# A nanobody against an acidic patch of a DUF5709 protein

A phenylalanine sits among aspartates on a short helix of the target, a DUF5709 domain-containing protein from Halobacteria. That helix, its neighboring loop and an acidic stretch earlier in the chain form the site. Every structure and binding outcome here is predicted by computation, and none is measured.

Target sequence: MTEYELHEPEYSGTTAEGWDAPQAEDFDTDDLSEIDDRFLLSSSGFPPDDFTDLKLPVVGPDGNLNENALQAAHGGAHSVEAVDDLDDDTEGNVKDLLEELSREEFDADIGG

Starting nanobody: QVQLVESGGGLVQPGGSLRLSCAASGRNFSFYAMNWVRQPPGKGLEWVSGIRGSGKHTTYADSVEGRFTIIRDNDKKMVYLQMTSLKTEDTAVYYCARTWGIGGPIDYEGQGTQVTVSS

Predicted complex (target, then binder):
């Protein structure tokens, strides 16, 4: 049974630039605790046991919360809905967080 | 580009011990699970042991549990396999392998190091 932990992201700024989910090699560190705050979910806590435990990146290697990342995490093939073995309550909490960040930081309503 | 280089293999008698080493190059070493896999003579690859990127969680094949210990040193980018109570059936080429989580597919592996357990 996979138990995901949800937390709020940490970021130094915001951006609306195009979004590509970061790969492991996009980060210039060997310390997962330096980058785990860019992801909303982990199957092994924060810091995670390895990179593949981190899900739903919303902050890029530049340290900015990305508006397009919030949209990508909210719906579609690589969103919270596609996270294997995620319970419905946590999925709902993720969507609520994504919608709150979109409203607060980008004055946008991705929920509807 | 990642390179994995194994060492420490050799000839040992049954009941003996060996410590295998794997030196990794490249970035993000701690991001990945690391594994030892082995290929006995005339057989396919057999998974031996894995360790999560954090080093906090290890797993072992039933055939080696209690006899082998996997360790990693993220500062030195090293993985080790401490083998004790060696048996003739442990004879194999041992490979260090990087995976996306324990149980994931291997994306890099080394050249291997030969372990021979024989009287």

Residues are numbered sequentially along each chain, without an antibody numbering scheme. Each variant is built from and compared with the parent sequence, the best design so far.

## CDR1 and CDR2 against the acidic loops

Q: What does N28S, a shorter polar side chain in the binder's CDR1, do?

A: Predicted binding is weaker. Binder Asn28 hydrogen-bonds to the backbone of target Phe27 and Thr29. The variant has no reliable modelled pose, but serine is plausibly too short to reach them.

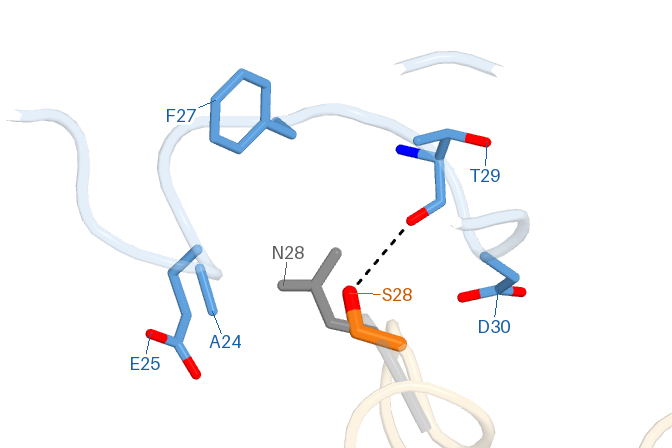
N28S near target Phe27, Thr29 and Asp30, with the old side chain gray, the new one orange and target residues blue. Here and below, any dashes link polar atoms that lie close in one sampled model; the discussion ignores those that don't recur across predictions.

Q: How does S54M in CDR2 fare?

A: It scores below the parent sequence. Binder Ser54 rests against target Asp49 and hydrogen-bonds to it through both side chain and backbone. Methionine's placement is uncertain, though its bulk and lack of a hydroxyl probably suit that carboxylate poorly.

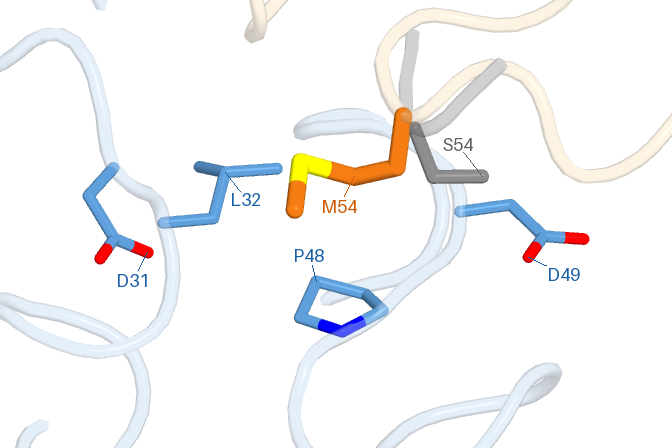
S54M beside target Pro48 and Asp49.

Q: What about adding a positive charge to CDR1 with S30R?

A: This variant is predicted to bind worse. Binder Ser30 hydrogen-bonds to the backbone of target Asp30, while the arginine variant cannot be placed with confidence. Room may matter more than charge here.

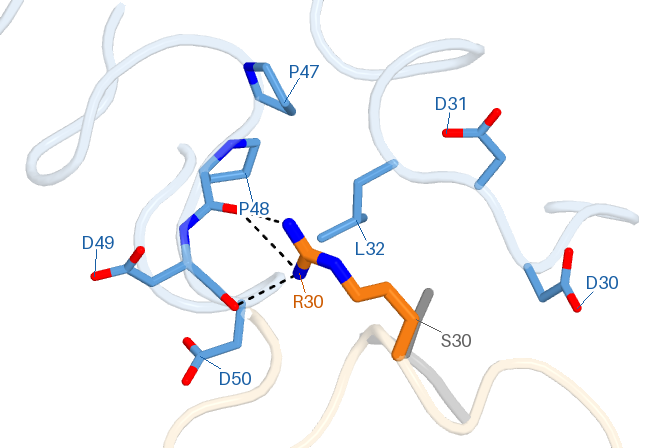
S30R with target Asp30, Leu32 and Asp49.

Q: What happens with A33S in CDR1 and K56R in CDR2 together?

A: The pair is predicted to bind more tightly, and both substitutions carry forward. Binder Ala33 only grazes target Asp50, whereas serine hydrogen-bonds to it. Binder Lys56 hardly reaches target Asp49, whereas arginine forms a salt bridge with it and a hydrogen bond to the backbone of target Pro47. Either substitution, or both, could supply the gain.

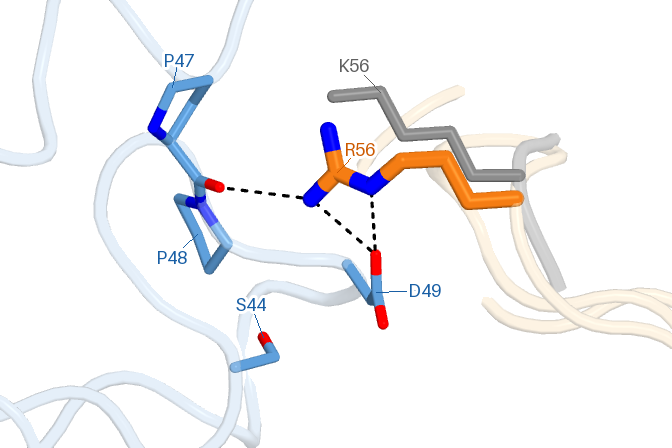
K56R next to target Pro47 and Asp49.

Q: How does CDR2 respond to R52L with R56Y?

A: Predicted binding is far weaker. Binder Arg52 forms salt bridges with target Asp50 and Asp53, as binder Arg56 does with target Asp49. The neutral replacements yield no dependable pose. Lost charge pairing is a likely cause, though the substitutions' shares cannot be separated.

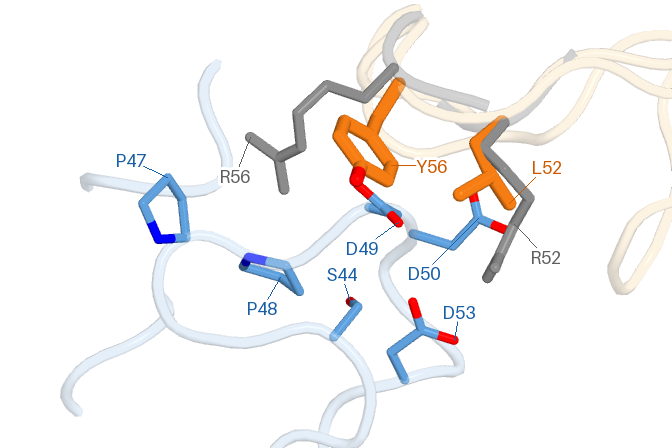
R52L and R56Y laid onto the earlier design's pose, near target Asp49, Asp50 and Asp53.

Q: What follows from F31Q in CDR1?

A: The variant scores far below the parent sequence. Binder Phe31 nestles among target residues including Ala24, Phe27, Leu32 and Phe51, the phenylalanine among the aspartates. No convincing complex emerges with glutamine, whose polar amide is presumably a poor filler for this hydrophobic pocket.

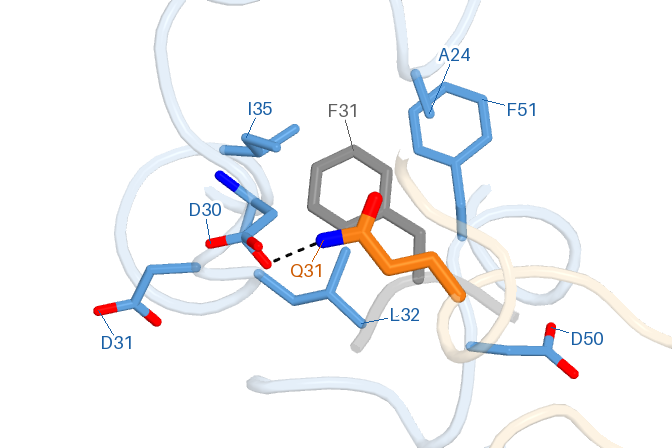
F31Q among target Ala24, Leu32, Ile35 and Phe51.

## The rim and the contact loops

Q: What is the effect of I102L, farther along the binder chain?

A: It is predicted to bind better and joins the parent sequence. Isoleucine makes no lasting target contact, and leucine merely brushes target Asp50, so the contacts do not explain the gain.

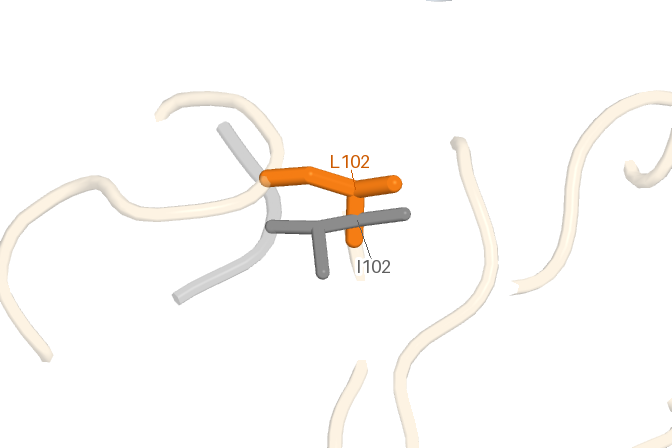
I102L, with no target residue near enough to draw.

Q: What does reversing a CDR2 charge with R56E do?

A: The variant is predicted to bind more weakly. Arginine's salt bridge with target Asp49 and hydrogen bond to target Pro47 disappear, leaving glutamate in glancing contact with that aspartate. The like charges probably repel.

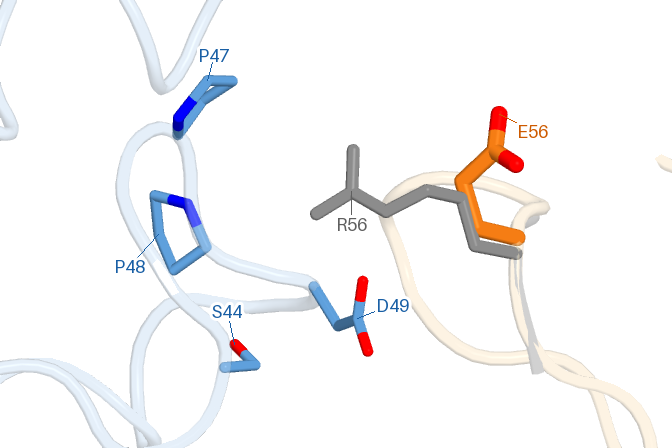
R56E beside target Pro47 and Asp49.

Q: How does N28G fare alongside R56K?

A: It scores far below the parent sequence. Binder Gly28 keeps the backbone hydrogen bond to target Asp30 but has no side chain to bond with target Phe27 and Thr29, and binder Phe31 loses its packing against target Phe27. Lysine, despite its charge, again scarcely meets target Asp49. Both loops lose contacts, so both may contribute.

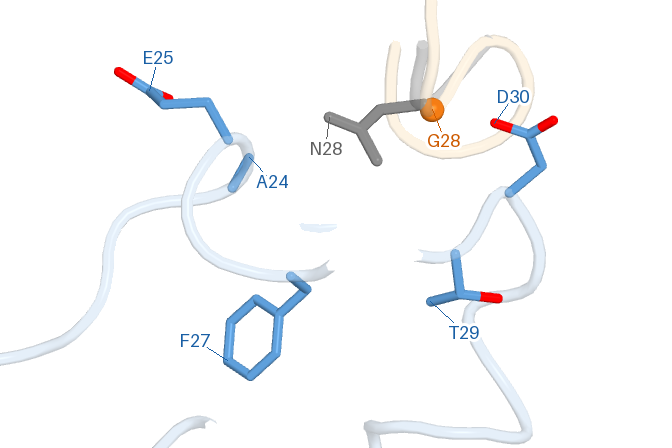
N28G near target Phe27, Thr29 and Asp30.

Q: What comes of trimming side chains with S30G and L102A?

A: Predicted binding is stronger, and both substitutions are kept. Glycine trades serine's hydrogen bond to target Asp30 for faint contact with target Asp30, Leu32 and Asp49. Alanine, like leucine, only skims target Asp50, and binder Arg52 stops packing against that residue. These contacts offer no clear reason for the improvement.

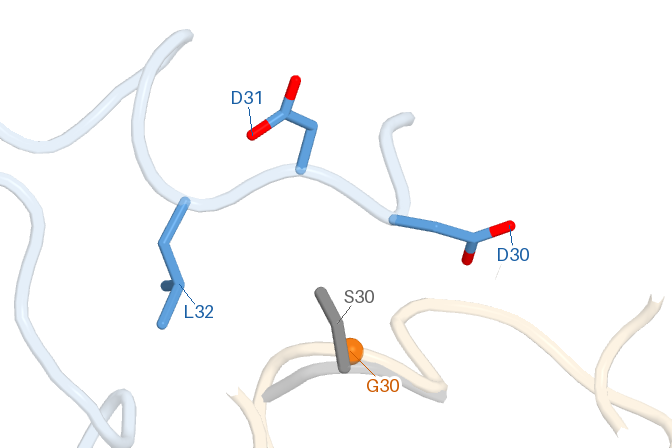
S30G with target Asp30, Asp31 and Leu32.

Q: And adding a methyl group with G104A?

A: The variant is predicted to bind worse. Neither residue contacts the target steadily, and binder Trp100 even gains packing against target Phe51. The contacts leave the result unexplained, though the binder's backbone may favor glycine's flexibility here.

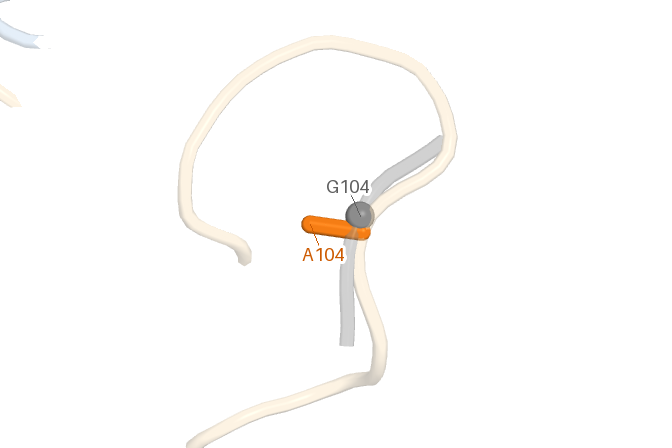
G104A, with no target residue within drawing distance.

Q: Where does H57S in CDR2 land?

A: It scores about level with the parent sequence, which keeps histidine. Binder His57 hydrogen-bonds to target Asp49. Serine makes no steady contact, and binder Arg52 also loses a salt bridge to that aspartate. These interactions seem dispensable, perhaps because other CDR2 residues hold the same partner.

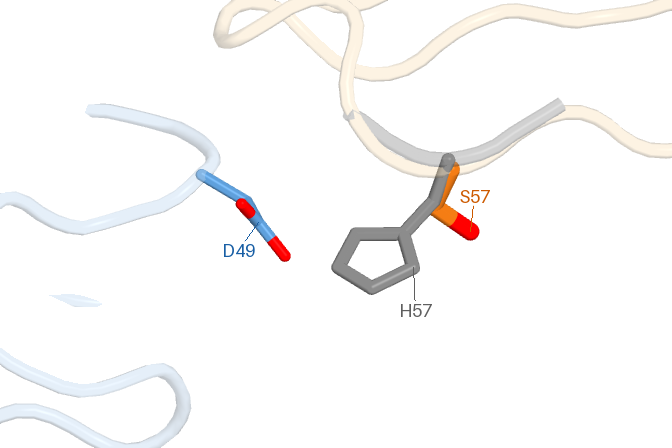
H57S beside target Asp49.

Q: What about G53Y and H57K in the same loop?

A: Predicted binding is much weaker. The backbone of binder Gly53 hydrogen-bonds to target Asp49 and Asp50, and the variant has no trustworthy pose. Since serine can replace binder His57, suspicion falls on tyrosine crowding this close approach, although lysine may also contribute.

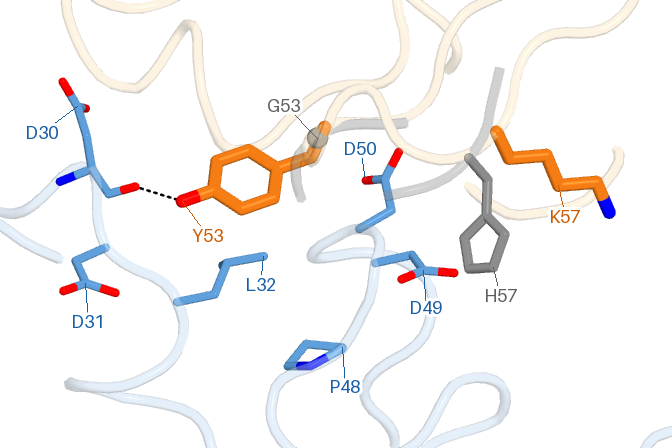
G53Y and H57K near target Leu32, Asp49 and Asp50.

## CDR1 and its surroundings

Q: How does N28S behave in the present parent sequence?

A: It again scores below its parent. Serine retains the backbone hydrogen bond to target Asp30 but loses asparagine's bonds to target Phe27 and Thr29. Binder Arg27, Phe29 and Phe31 also lose contacts with target Asp28, Asp30 and Phe27, respectively, suggesting that asparagine positions the whole loop.

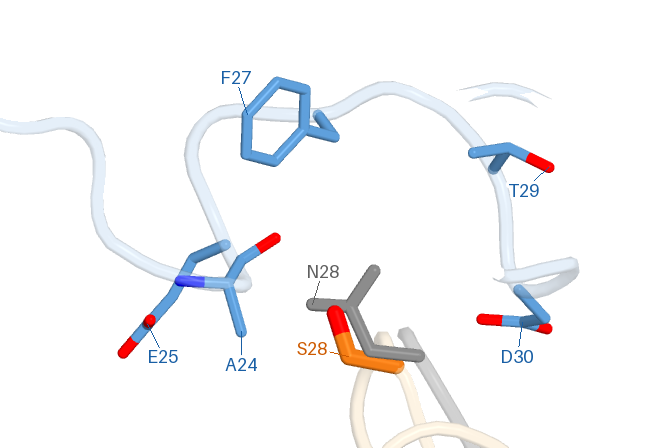
N28S with target Phe27, Thr29 and Asp30.

Q: What happens when N28H is paired with R56L?

A: The pair is predicted to bind more weakly. Histidine hydrogen-bonds to the backbone of target Ala24 and Phe27 and lies against target Ala24 and Glu25, but the bond to target Thr29 goes, as do the same neighboring contacts lost with N28S. Leucine gives up arginine's hold on target Pro47 and Asp49. Either substitution could be responsible.

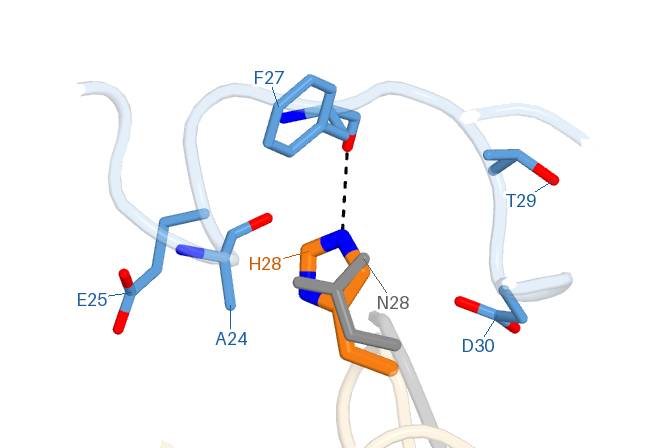
N28H beside target Ala24, Glu25 and Phe27.

Q: What does replacing a large aromatic side chain through W100A do?

A: This variant scores above the parent sequence and replaces it. Tryptophan packs against target Thr52, which alanine hardly touches. Reduced contact does not itself explain a gain, though removing the bulky ring might let the other loops settle.

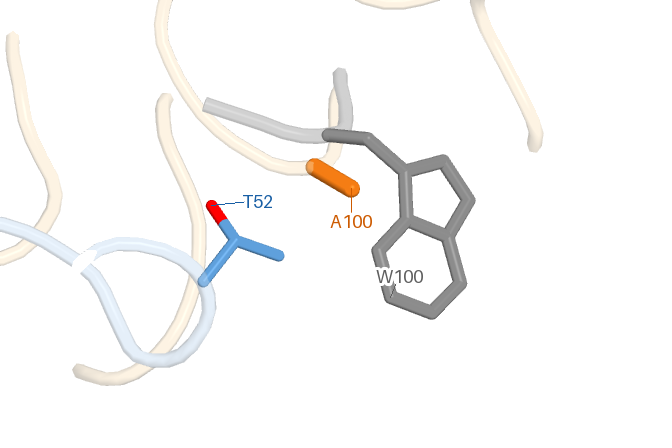
W100A next to target Thr52.

Q: How does S33R in CDR1 turn out?

A: It is predicted to bind far worse. Binder Ser33 hydrogen-bonds to target Asp50 through both hydroxyl and backbone. Arginine replaces those bonds with a salt bridge, and binder Arg52 gains packing against the same aspartate. Serine's close-range fit apparently matters more than added charge.

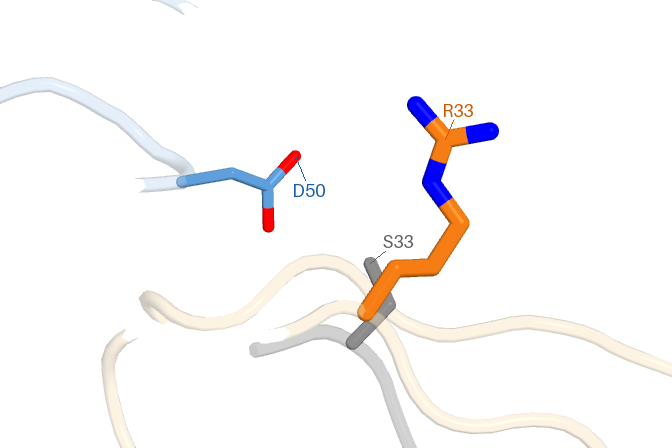
S33R beside target Asp50.

Q: What results from enlarging adjacent CDR1 residues with G30A and F31W?

A: Predicted binding is far weaker. Binder Gly30, which in this parent sequence hydrogen-bonds backbone to backbone with target Asp30, gives way to an alanine that only grazes target Leu32 and Asp49. Tryptophan keeps phenylalanine's pocket contacts and adds a hydrogen bond to the backbone of target Asp30. However, binder Arg27 loses its salt bridge and packing with target Asp28, and binder Asn28 its bond to target Phe27. Extra bulk at either position may displace the loop.

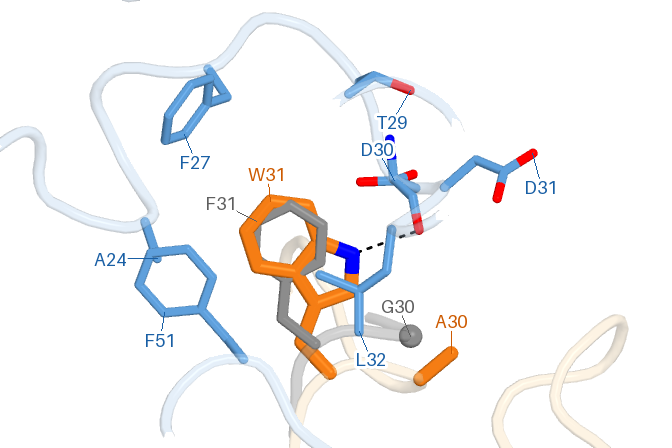
F31W and G30A among target Phe27, Asp30, Leu32 and Phe51.

Q: What does the hydrophobic substitution N28I do?

A: The variant scores far below the parent sequence. Isoleucine leans on target Ala24 and Glu25 but makes none of asparagine's hydrogen bonds. Binder Arg27 loses its hold on target Asp28, and binder Phe31 its packing against target Phe27. Nonpolar contact seems unable to replace the amide's bonds to exposed backbone.

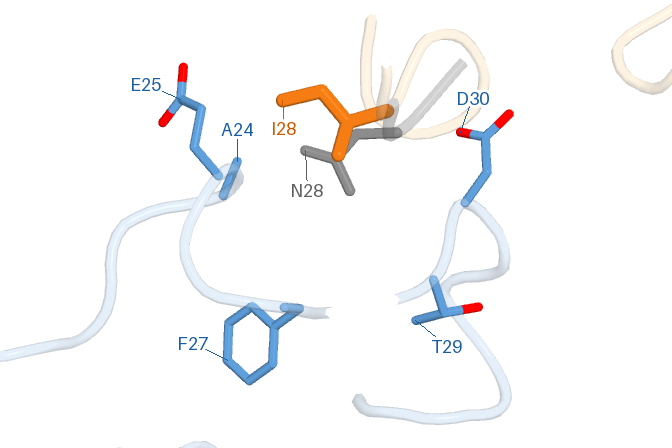
N28I near target Ala24, Glu25 and Phe27.

## The whole interface

The best design carries S30G, A33S, K56R, W100A and I102A, the last by way of leucine. It is predicted to bind far better than the starting nanobody, and its interface is modelled with confidence.

Final sequence: QVQLVESGGGLVQPGGSLRLSCAASGRNFGFYSMNWVRQPPGKGLEWVSGIRGSGRHTTYADSVEGRFTIIRDNDKKMVYLQMTSLKTEDTAVYYCARTAGAGGPIDYEGQGTQVTVSS

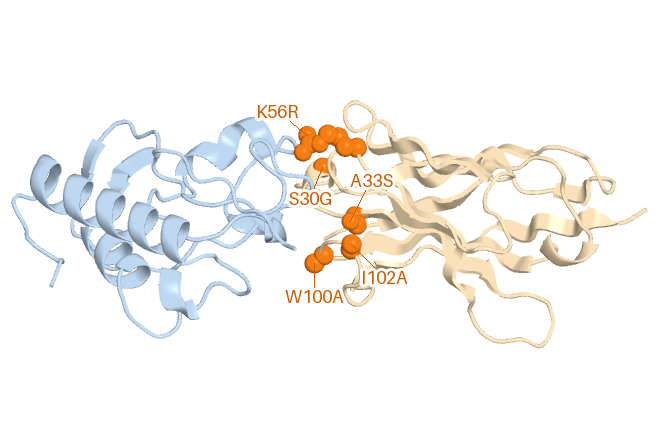
The final complex, with the target pale blue, the binder pale orange and side chains that differ from the start as orange spheres.

In the binder's CDR1, the predictions favor Phe31 filling the target's hydrophobic pocket and Asn28 bonding to the target backbone beside it. They also favor small residues nearby, with glycine at binder position 30 and serine at 33, although each arrives alongside another substitution. Binder Arg27 and framework Lys77 form salt bridges with target Asp28 and Asp30, respectively, but no variant tests them.

In CDR2, the favored arrangement sets arginines at binder positions 52 and 56 against target Asp49, Asp50 and Asp53, while the small binder residues Gly53 and Ser54 let the backbones meet. Binder position 57 tolerates serine. At the rim, the best-scoring binder has alanine at 100 and 102 and glycine at 104, for reasons the contacts do not reveal.

The predictions argue against replacing binder Asn28, putting a polar side chain in the pocket, placing an acid at binder position 56, or adding bulk where the loops approach the target closely. Even on this acidic surface, positive charge appears to help only where it fits: arginine is favored at binder positions 52 and 56, and disfavored at 30 and 33.